Researcher: The target is the toxin CcdB from Burkholderiales: MARFDVYRHPDTALRKLTPYLLDVQNNFIDRVASRVVIPLRHAAAFGPRMRDLNPLFDIAGEDVVLDSAALAAFPAAGLKQPVASLLTHRDDIVVALDTLFGSY

The starting design is an 84-residue minibinder: SNTEILKRFVGRGIKMLLTYDPDTGEYALIVRYRDEEGGDNIDILPVAAKAVDLLIDYINTLDLNRMPPEEVIARVARFLEEHS

Computed backbone of the complex, before any changes:
């Protein structure tokens, strides 16, 4: 389990709109109960996106959008086998986090 | 987005978002900070509804521009444990 690992959404009913969750947690101290995640939405189902806040990625041939404003805690036990990593896209994800946390 | 940002707190090397999720009725403090090694970190602390206003008052007593981010987080986490 590493920062920027991508998991299939464990709730199959939600996968139609939200196929994946992105782990953005990077702990100093091991925190075992939950992870900070951001949903990855199907791009076709996402409304107007903000370039900096909502970067677009390709995962397994699917275009997905980082829904940064939906950042939330998710039970670590529900995040079992990562299917991809967005580590190579770290800079875009960091820009999205800067945008979310700032008063822009 | 369903998550609502109620308050932002900004300091040197630290930003915190007090949030409310209307779907779950849960409050949380999402903390982004730079550690002593310069690493970018994000953590989330659950906030009991009864503690929301007390937390805001408590954070406002902290000198976020002088206090090290990790000390801020430790104090806030302790405060929240005491008001859980």
């Amino acid at each position: 389990m590493a920062r920027f690992d991508v998991y299939r959404h464990p709730d199959t009913a939600l996968r139609k709109l939200t196929p994946y969750l992105l782990d953005v947690q990077n702990n100093f101290i091991d925190r075992v109960a939950s992870r900070v995640v951001i949903p990855l939405r199907h791009a076709a189902a996402f409304g107007p996106r903000m370039r900096d806040l909502n970067p677009l990625f390709d995962i397994a041939g699917e275009d997905v959008v980082l829904d940064s404003a939906a950042l939330a805690a998710f039970p670590a036990a529900g995040l079992k086998q990562p299917v991809a990593s967005l580590l190579t896209h770290r800079d875009d994800i960091v820009v999205a986090l800067d945008t979310l946390f700032g008063s822009y | 987005s369903n998550t609502e940002i109620l308050k932002r707190f900004v300091g040197r090397g630290i930003k915190m978002l007090l949030t409310y999720d209307p779907d779950t009725g849960e409050y949380a403090l999402i903390v982004r900070y730079r550690d002593e090694e310069g690493g970018d970190n994000i953590d989330i602390l659950p906030v009991a509804a009864k503690a929301v206003d007390l937390l805001i008052d408590y954070i406002n007593t902290l000198d976020l521009n002088r206090m090290p981010p990790e000390e801020v987080i430790a104090r806030v986490a302790r405060f929240l444990e005491e008001h859980s």

Where do they meet?

Modeller: The binder's strands cover a largely nonpolar patch. Its K15, L17, I30 and R32 gather around target F101, while its I42 and I44 flank target V36. Binder R32, D40 and D43 form salt bridges with target D98, R3 and R31, respectively. All structures and binding outcomes here are computed predictions, not measurements.

Researcher: Is predicted binding worse or better with D to N at binder position 40?

Modeller: Worse, so the start remains the incumbent, the design to beat. D40, on strand 4, pairs with target R3 and makes a backbone hydrogen bond to target N26. The variant cannot be placed reliably on the target. Asparagine is similar in size but neutral, which suggests that the charge matters.

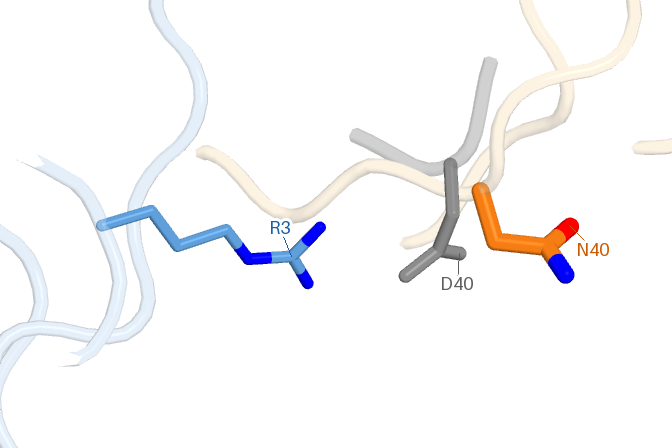
D to N at position 40 beside target R3, with the old side chain gray, the new one orange and target residues blue. Throughout, dashed lines are the polar contacts of just the one model drawn; the text follows the consensus of the predictions, so the two can differ.

Researcher: Would you expect D to W at position 40 to destabilise the complex?

Modeller: Yes, it is likely destabilised severely. No dependable binding arrangement emerges. Tryptophan cannot replace the salt bridge to target R3, and its bulk may add a further penalty.

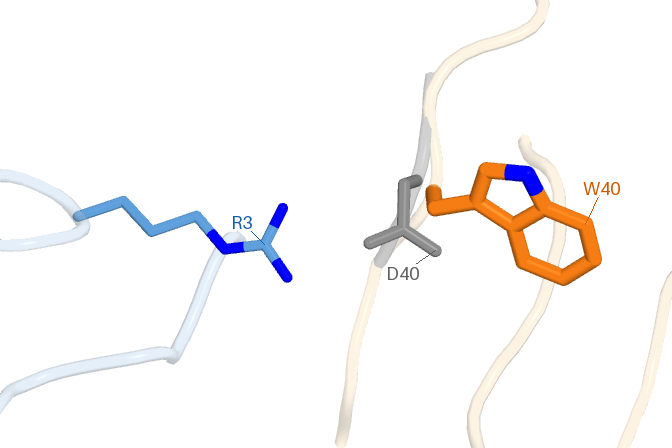
D to W at position 40, overlaid on the incumbent's pose near target R3.

Researcher: Does I to P at position 44 make the binder bind better?

Modeller: Yes, predicted binding goes up, and this variant becomes the incumbent. On strand 4, isoleucine touches target V36 and A73, whereas proline sits against S34 and V36. Binder I30 also gains target V36 and A72, and binder T3 hydrogen bonds to the backbone of target A70. The compact ring may let the binder settle closer.

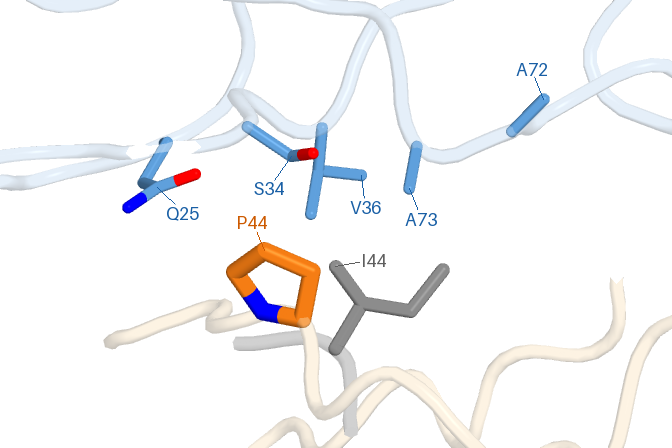
I to P at position 44, with target Q25, S34, V36, A72 and A73.

Researcher: Is binding worse or better with T to I at position 19?

Modeller: Better in the prediction, and the mutation is kept. Threonine on strand 2 has no lasting contact, while isoleucine reaches target L71. A larger nonpolar side chain plausibly extends the hydrophobic interface, although binder I30 lets go of target A72.

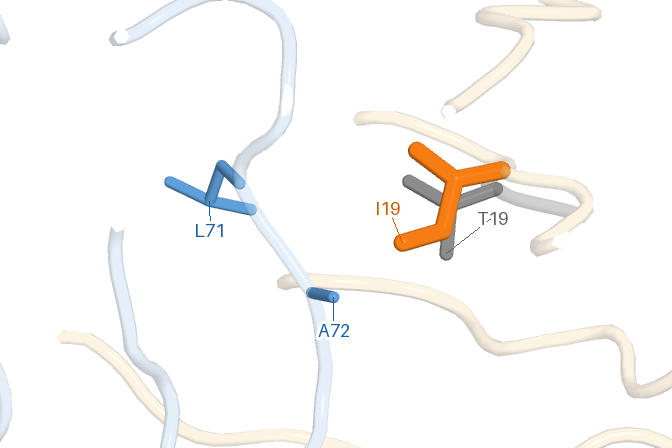
T to I at position 19, with target L71 and A72.

Researcher: Would you expect D to F at position 40 to destabilise the complex?

Modeller: Yes, the predicted loss is large, so aspartate stays. In the incumbent, D40 pairs with target R3 and hydrogen bonds to target Y104. With phenylalanine, the binder's placement is uncertain. As with tryptophan, an uncharged ring seems a poor substitute for a carboxylate facing arginine.

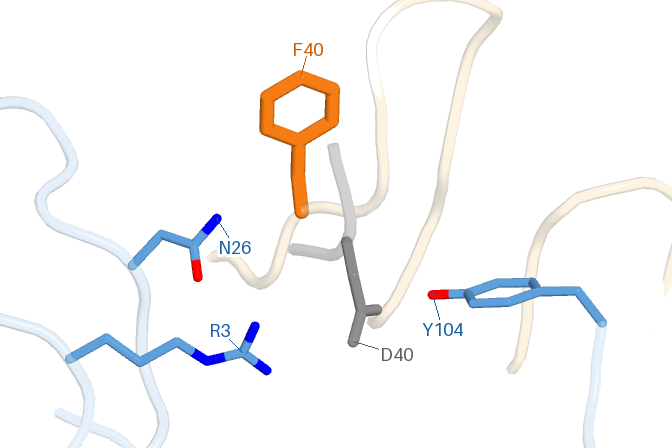
D to F at position 40, overlaid on the incumbent's pose with target R3, N26 and Y104.

Researcher: Does Y to L at position 33, with I to V at position 42, improve binding?

Modeller: No, the variant is predicted to bind far worse and is dropped. Y33 on strand 3 makes a backbone hydrogen bond to target Y104, and I42 on strand 4 rests against target V36 and L97. Shrinking both may weaken packing, but there is no reliable complex to inspect, and neither mutation can be blamed alone.

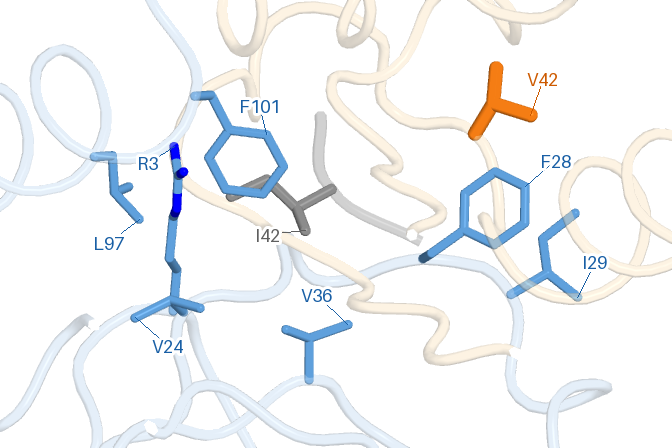
I to V at position 42, overlaid on the incumbent's pose with target residues including V24, V36, L97 and F101.

Researcher: Is binding worse or better with K to W at position 15 plus I to Y at position 42?

Modeller: Far worse, by prediction, and the incumbent stands. K15 on strand 2 lies along target F101 and hydrogen bonds to the backbone of target S103, while binder I42 meets target V36 and L97. The variant finds no convincing fit. Two large rings may crowd the interface, though their effects cannot be separated.

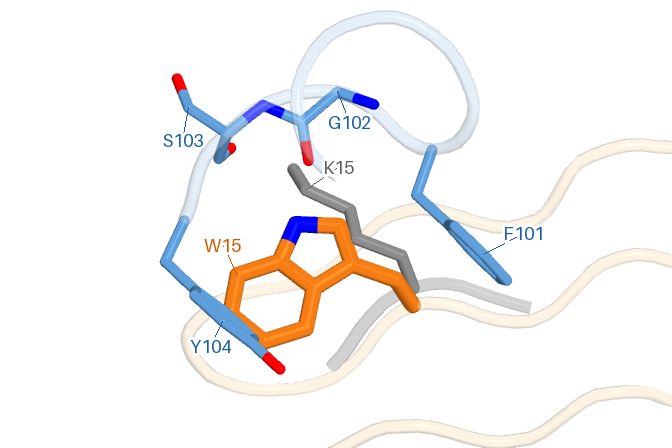
K to W at position 15, overlaid on the incumbent's pose with target F101, G102, S103 and Y104.

Researcher: Would D to N at position 21 destabilise the complex?

Modeller: No, stability likely stays about the same, and the mutation is not kept. D21 on strand 2 only grazes target A72, and asparagine makes no persistent contact. Removing the charge apparently does little by itself.

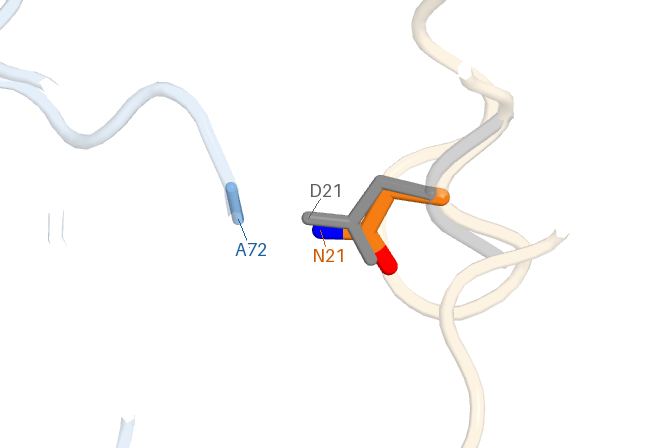
D to N at position 21, with target A72.

Researcher: Does G to D at position 13, with D to F at position 43, improve binding?

Modeller: Yes, modelled binding goes up, and both are carried forward. Loop position 13 only brushes target Y104 either way. On strand 4, position 43 trades a hydrogen bond to target Q25 for nonpolar contact with F28 and I29. Binder I42 leaves target L97 for V24 and Q25 and forms a backbone-to-backbone hydrogen bond with N26, while binder D40 and N41 lose hydrogen bonds to target R3 and N26, respectively. The contacts point toward strand 4, but neither mutation is tested alone.

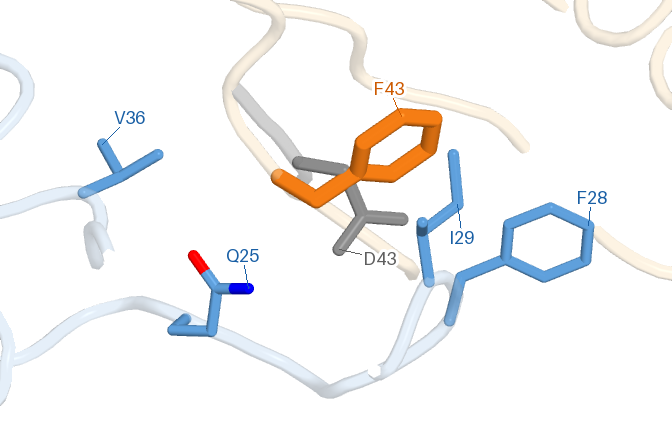
D to F at position 43, with target Q25, F28, I29 and V36.

Researcher: Is binding worse or better with I to W at position 30 and I to M at position 42?

Modeller: It is expected to be far worse, so both isoleucines stay. I30 on strand 3 touches target V36, L71 and F101, and binder I42 touches target V24, Q25, V36 and F101. The variant has no trustworthy placement. This central patch may lack room for tryptophan, or suit branched isoleucine better than flexible methionine.

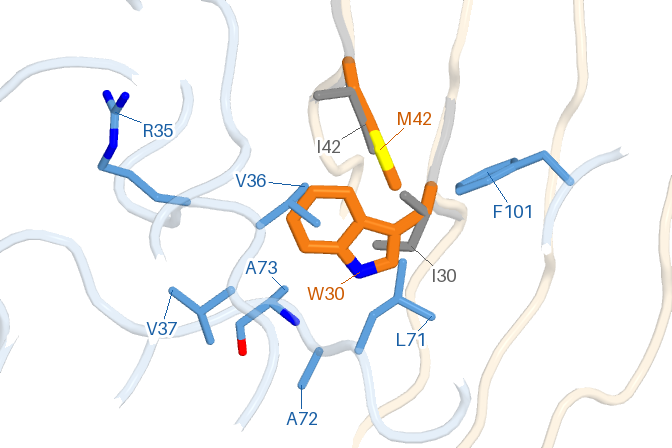
I to W at position 30 and I to M at position 42, overlaid on the incumbent's pose with target residues including V36, L71 and F101.

Researcher: Would you expect T to D at position 3 to destabilise the complex?

Modeller: Yes, it is likely destabilised, and threonine stays. From the binder's opening loop, T3 hydrogen bonds to the backbone of target A70 and L71. Aspartate loses those bonds and touches target A72, as binder I19 now does too. Threonine's hydroxyl can donate a hydrogen bond and a carboxylate cannot, which may explain the difference.

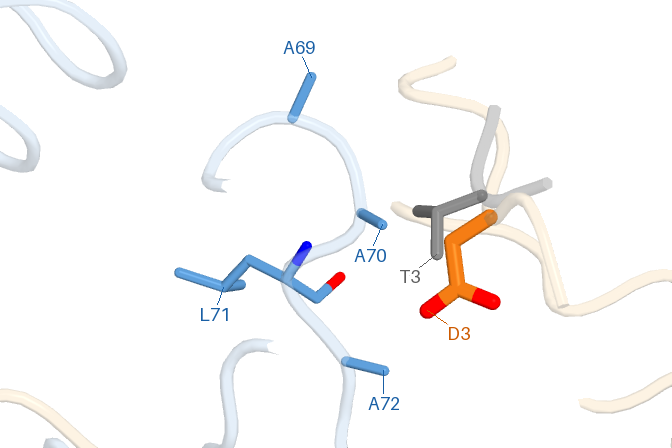
T to D at position 3, with target A69, A70, L71 and A72.

Researcher: Does D to M at position 21 make it bind better?

Modeller: Yes, predicted binding rises, giving a new incumbent. Aspartate has no steady partner, whereas methionine reaches target A72 and A73. Binder S1 also gains target A70, though binder D40 loses its hydrogen bond to target Y104. Since asparagine makes little difference here, the gain probably comes from nonpolar reach more than from charge removal.

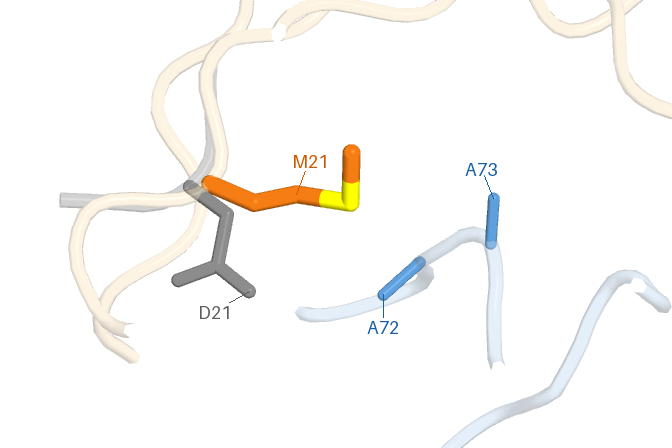
D to M at position 21, with target A72 and A73.

Researcher: Is binding worse or better with T to W at position 3?

Modeller: Worse in the prediction, so it is set aside. Tryptophan still touches target A70 but loses the hydrogen bonds to the A70 and L71 backbone, and binder S1 slips off A70. Aspartate loses the same bonds, which strengthens the case for a small hydroxyl here.

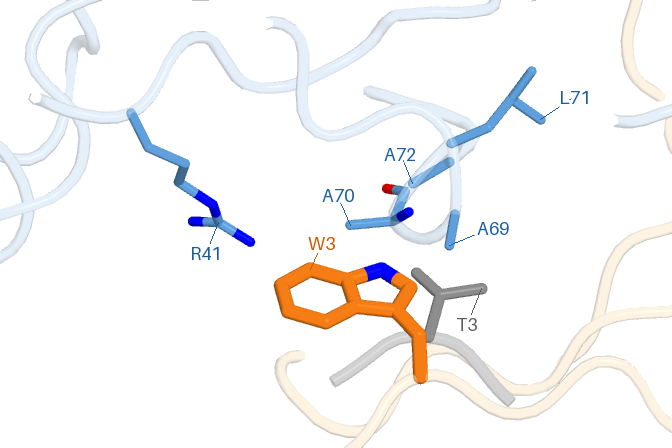
T to W at position 3, with target R41, A69, A70, L71 and A72.

Researcher: Would L to P at position 17, with F to Y at position 43, destabilise the complex?

Modeller: Yes, it is likely much less stable, and neither is kept. L17 on strand 2 contacts target L100 and F101. Proline retains only F101, and binder I19 loses target L71. Position 43 by now only skims the target, with either ring. Proline lacks a backbone NH and could distort strand 2, but the pair does not isolate that effect.

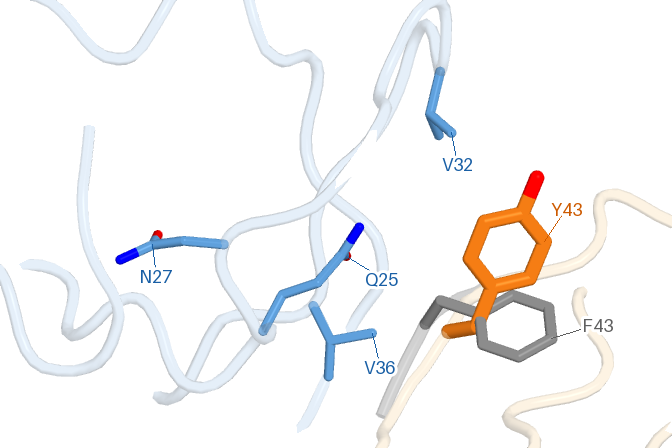
F to Y at position 43, with target Q25, N27, V32 and V36.

Researcher: Does L to W at position 17 improve binding?

Modeller: No, it is predicted to bind worse, and leucine stays. Tryptophan keeps target L100 and F101, and binder K15 gains a hydrogen bond to the backbone of target G102. However, binder I19 again loses target L71, so the ring may disturb its neighbour's fit.

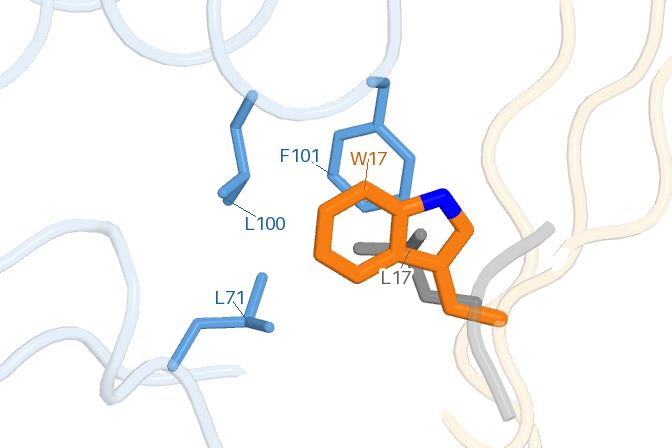
L to W at position 17, with target L71, L100 and F101.

Researcher: Is binding worse or better with Y to L at position 33 alone?

Modeller: Neither; predicted binding is about unchanged, and the incumbent holds. Y33 now has no lasting contact. Leucine touches target F28 and makes a backbone hydrogen bond to Y104. Binder L17 and F43 gain target L71 and F28, respectively, while binder S1 loses target A70. The contacts do not explain why these additions bring no benefit.

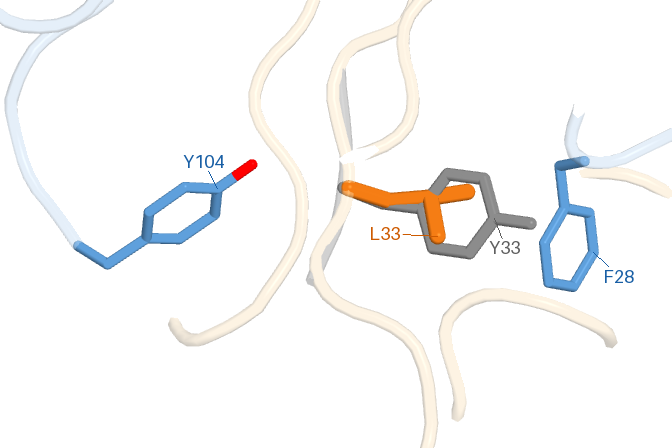
Y to L at position 33, with target F28 and Y104.

Researcher: Would you expect N to M at position 41, with I to V at position 42, to destabilise the complex?

Modeller: No, stability likely stays about the same, and the pair is not adopted. On strand 4, asparagine only brushes target N26 and N27, while methionine rests on N26. Valine keeps target V36 and the backbone bond to N26 but gives up V24, Q25 and F101. Gains and losses may cancel. Binder L33 and V42 are thus each tolerated in these variants, so their poor result together may reflect the combination or the earlier incumbent.

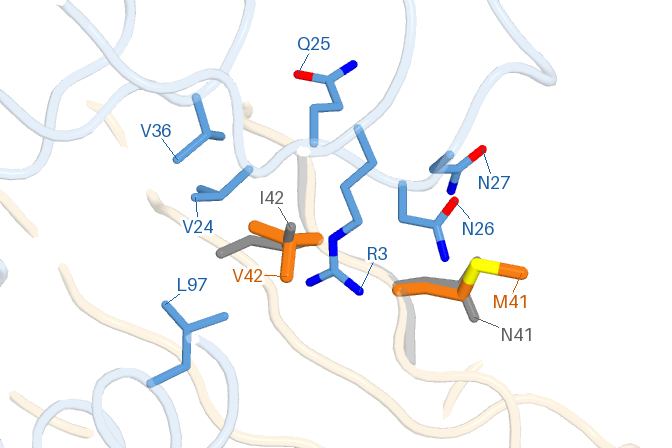
N to M at position 41 and I to V at position 42, with target residues including V24, Q25, N26 and V36.

Researcher: Does N to Y at position 41 make it bind better?

Modeller: No, computed binding stays about the same, and asparagine remains. Tyrosine turns glancing contact with target N26 and N27 into fuller packing, but covering this polar loop seems to earn little.

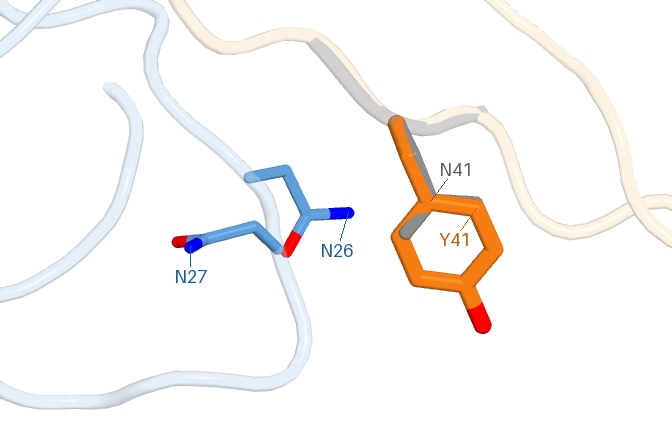
N to Y at position 41, with target N26 and N27.

Researcher: Is binding worse or better with P to R at position 44?

Modeller: Worse, as modelled, so proline stays. It nestles against target S34, R35, V36 and A73. Arginine keeps V36 and A73 and hydrogen bonds to S34, but loses R35. A long cation near that target arginine may be unfavorable, and isoleucine's result also fits a preference for the compact ring.

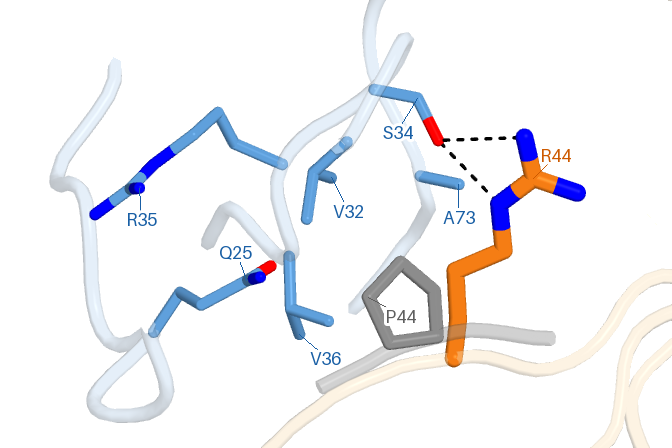
P to R at position 44, with target Q25, V32, S34, R35, V36 and A73.

Researcher: Which design ranks best overall?

Modeller: The incumbent, which is predicted to bind far better than the start. It carries G to D at position 13, T to I at position 19, D to M at position 21, D to F at position 43 and I to P at position 44.

Its sequence is: SNTEILKRFVGRDIKMLLIYMPDTGEYALIVRYRDEEGGDNIFPLPVAAKAVDLLIDYINTLDLNRMPPEEVIARVARFLEEHS

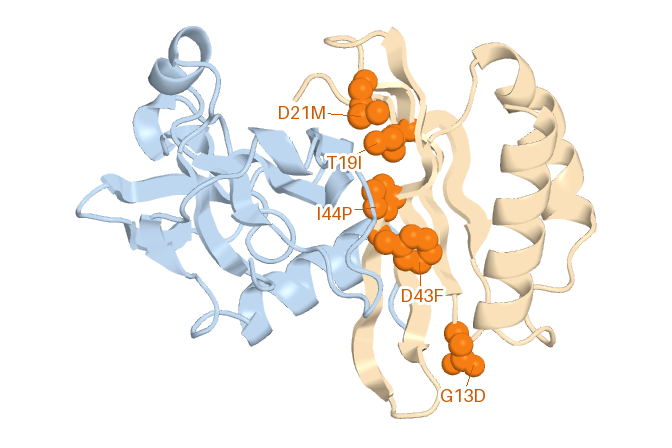
The final complex, with the target pale blue, the binder pale orange and side chains that differ from the start as orange spheres.

Researcher: What does this target want from a binder?

Modeller: The predictions favor a centre of medium-sized aliphatic side chains, with binder L17, I19, I30 and I42 covering target V36, L71, L100 and F101. Beside it, they favor nonpolar reach at position 21 toward target A72 and A73, and compact proline at position 44. Binder D13 and F43 are supported only as a pair.

Polar anchors surround that centre. The predictions favor aspartate at position 40 for target R3, and threonine at position 3 for the backbone of target A70 and L71. The modelled interface also has binder R32 paired with target D98, binder K15 against target F101 and Y104, and hydrogen bonds from binder R8 and the I42 backbone to the target backbone at L100 and N26, respectively.

Extra contact at positions 33 and 41 brings no predicted gain. The predictions argue against removing the charge at 40 or the hydroxyl at 3, and against tryptophan at 17 or arginine at 44. Proline at 17 and large aromatics at 15, 30 and 42 also look worth avoiding, though that evidence comes only from paired mutations.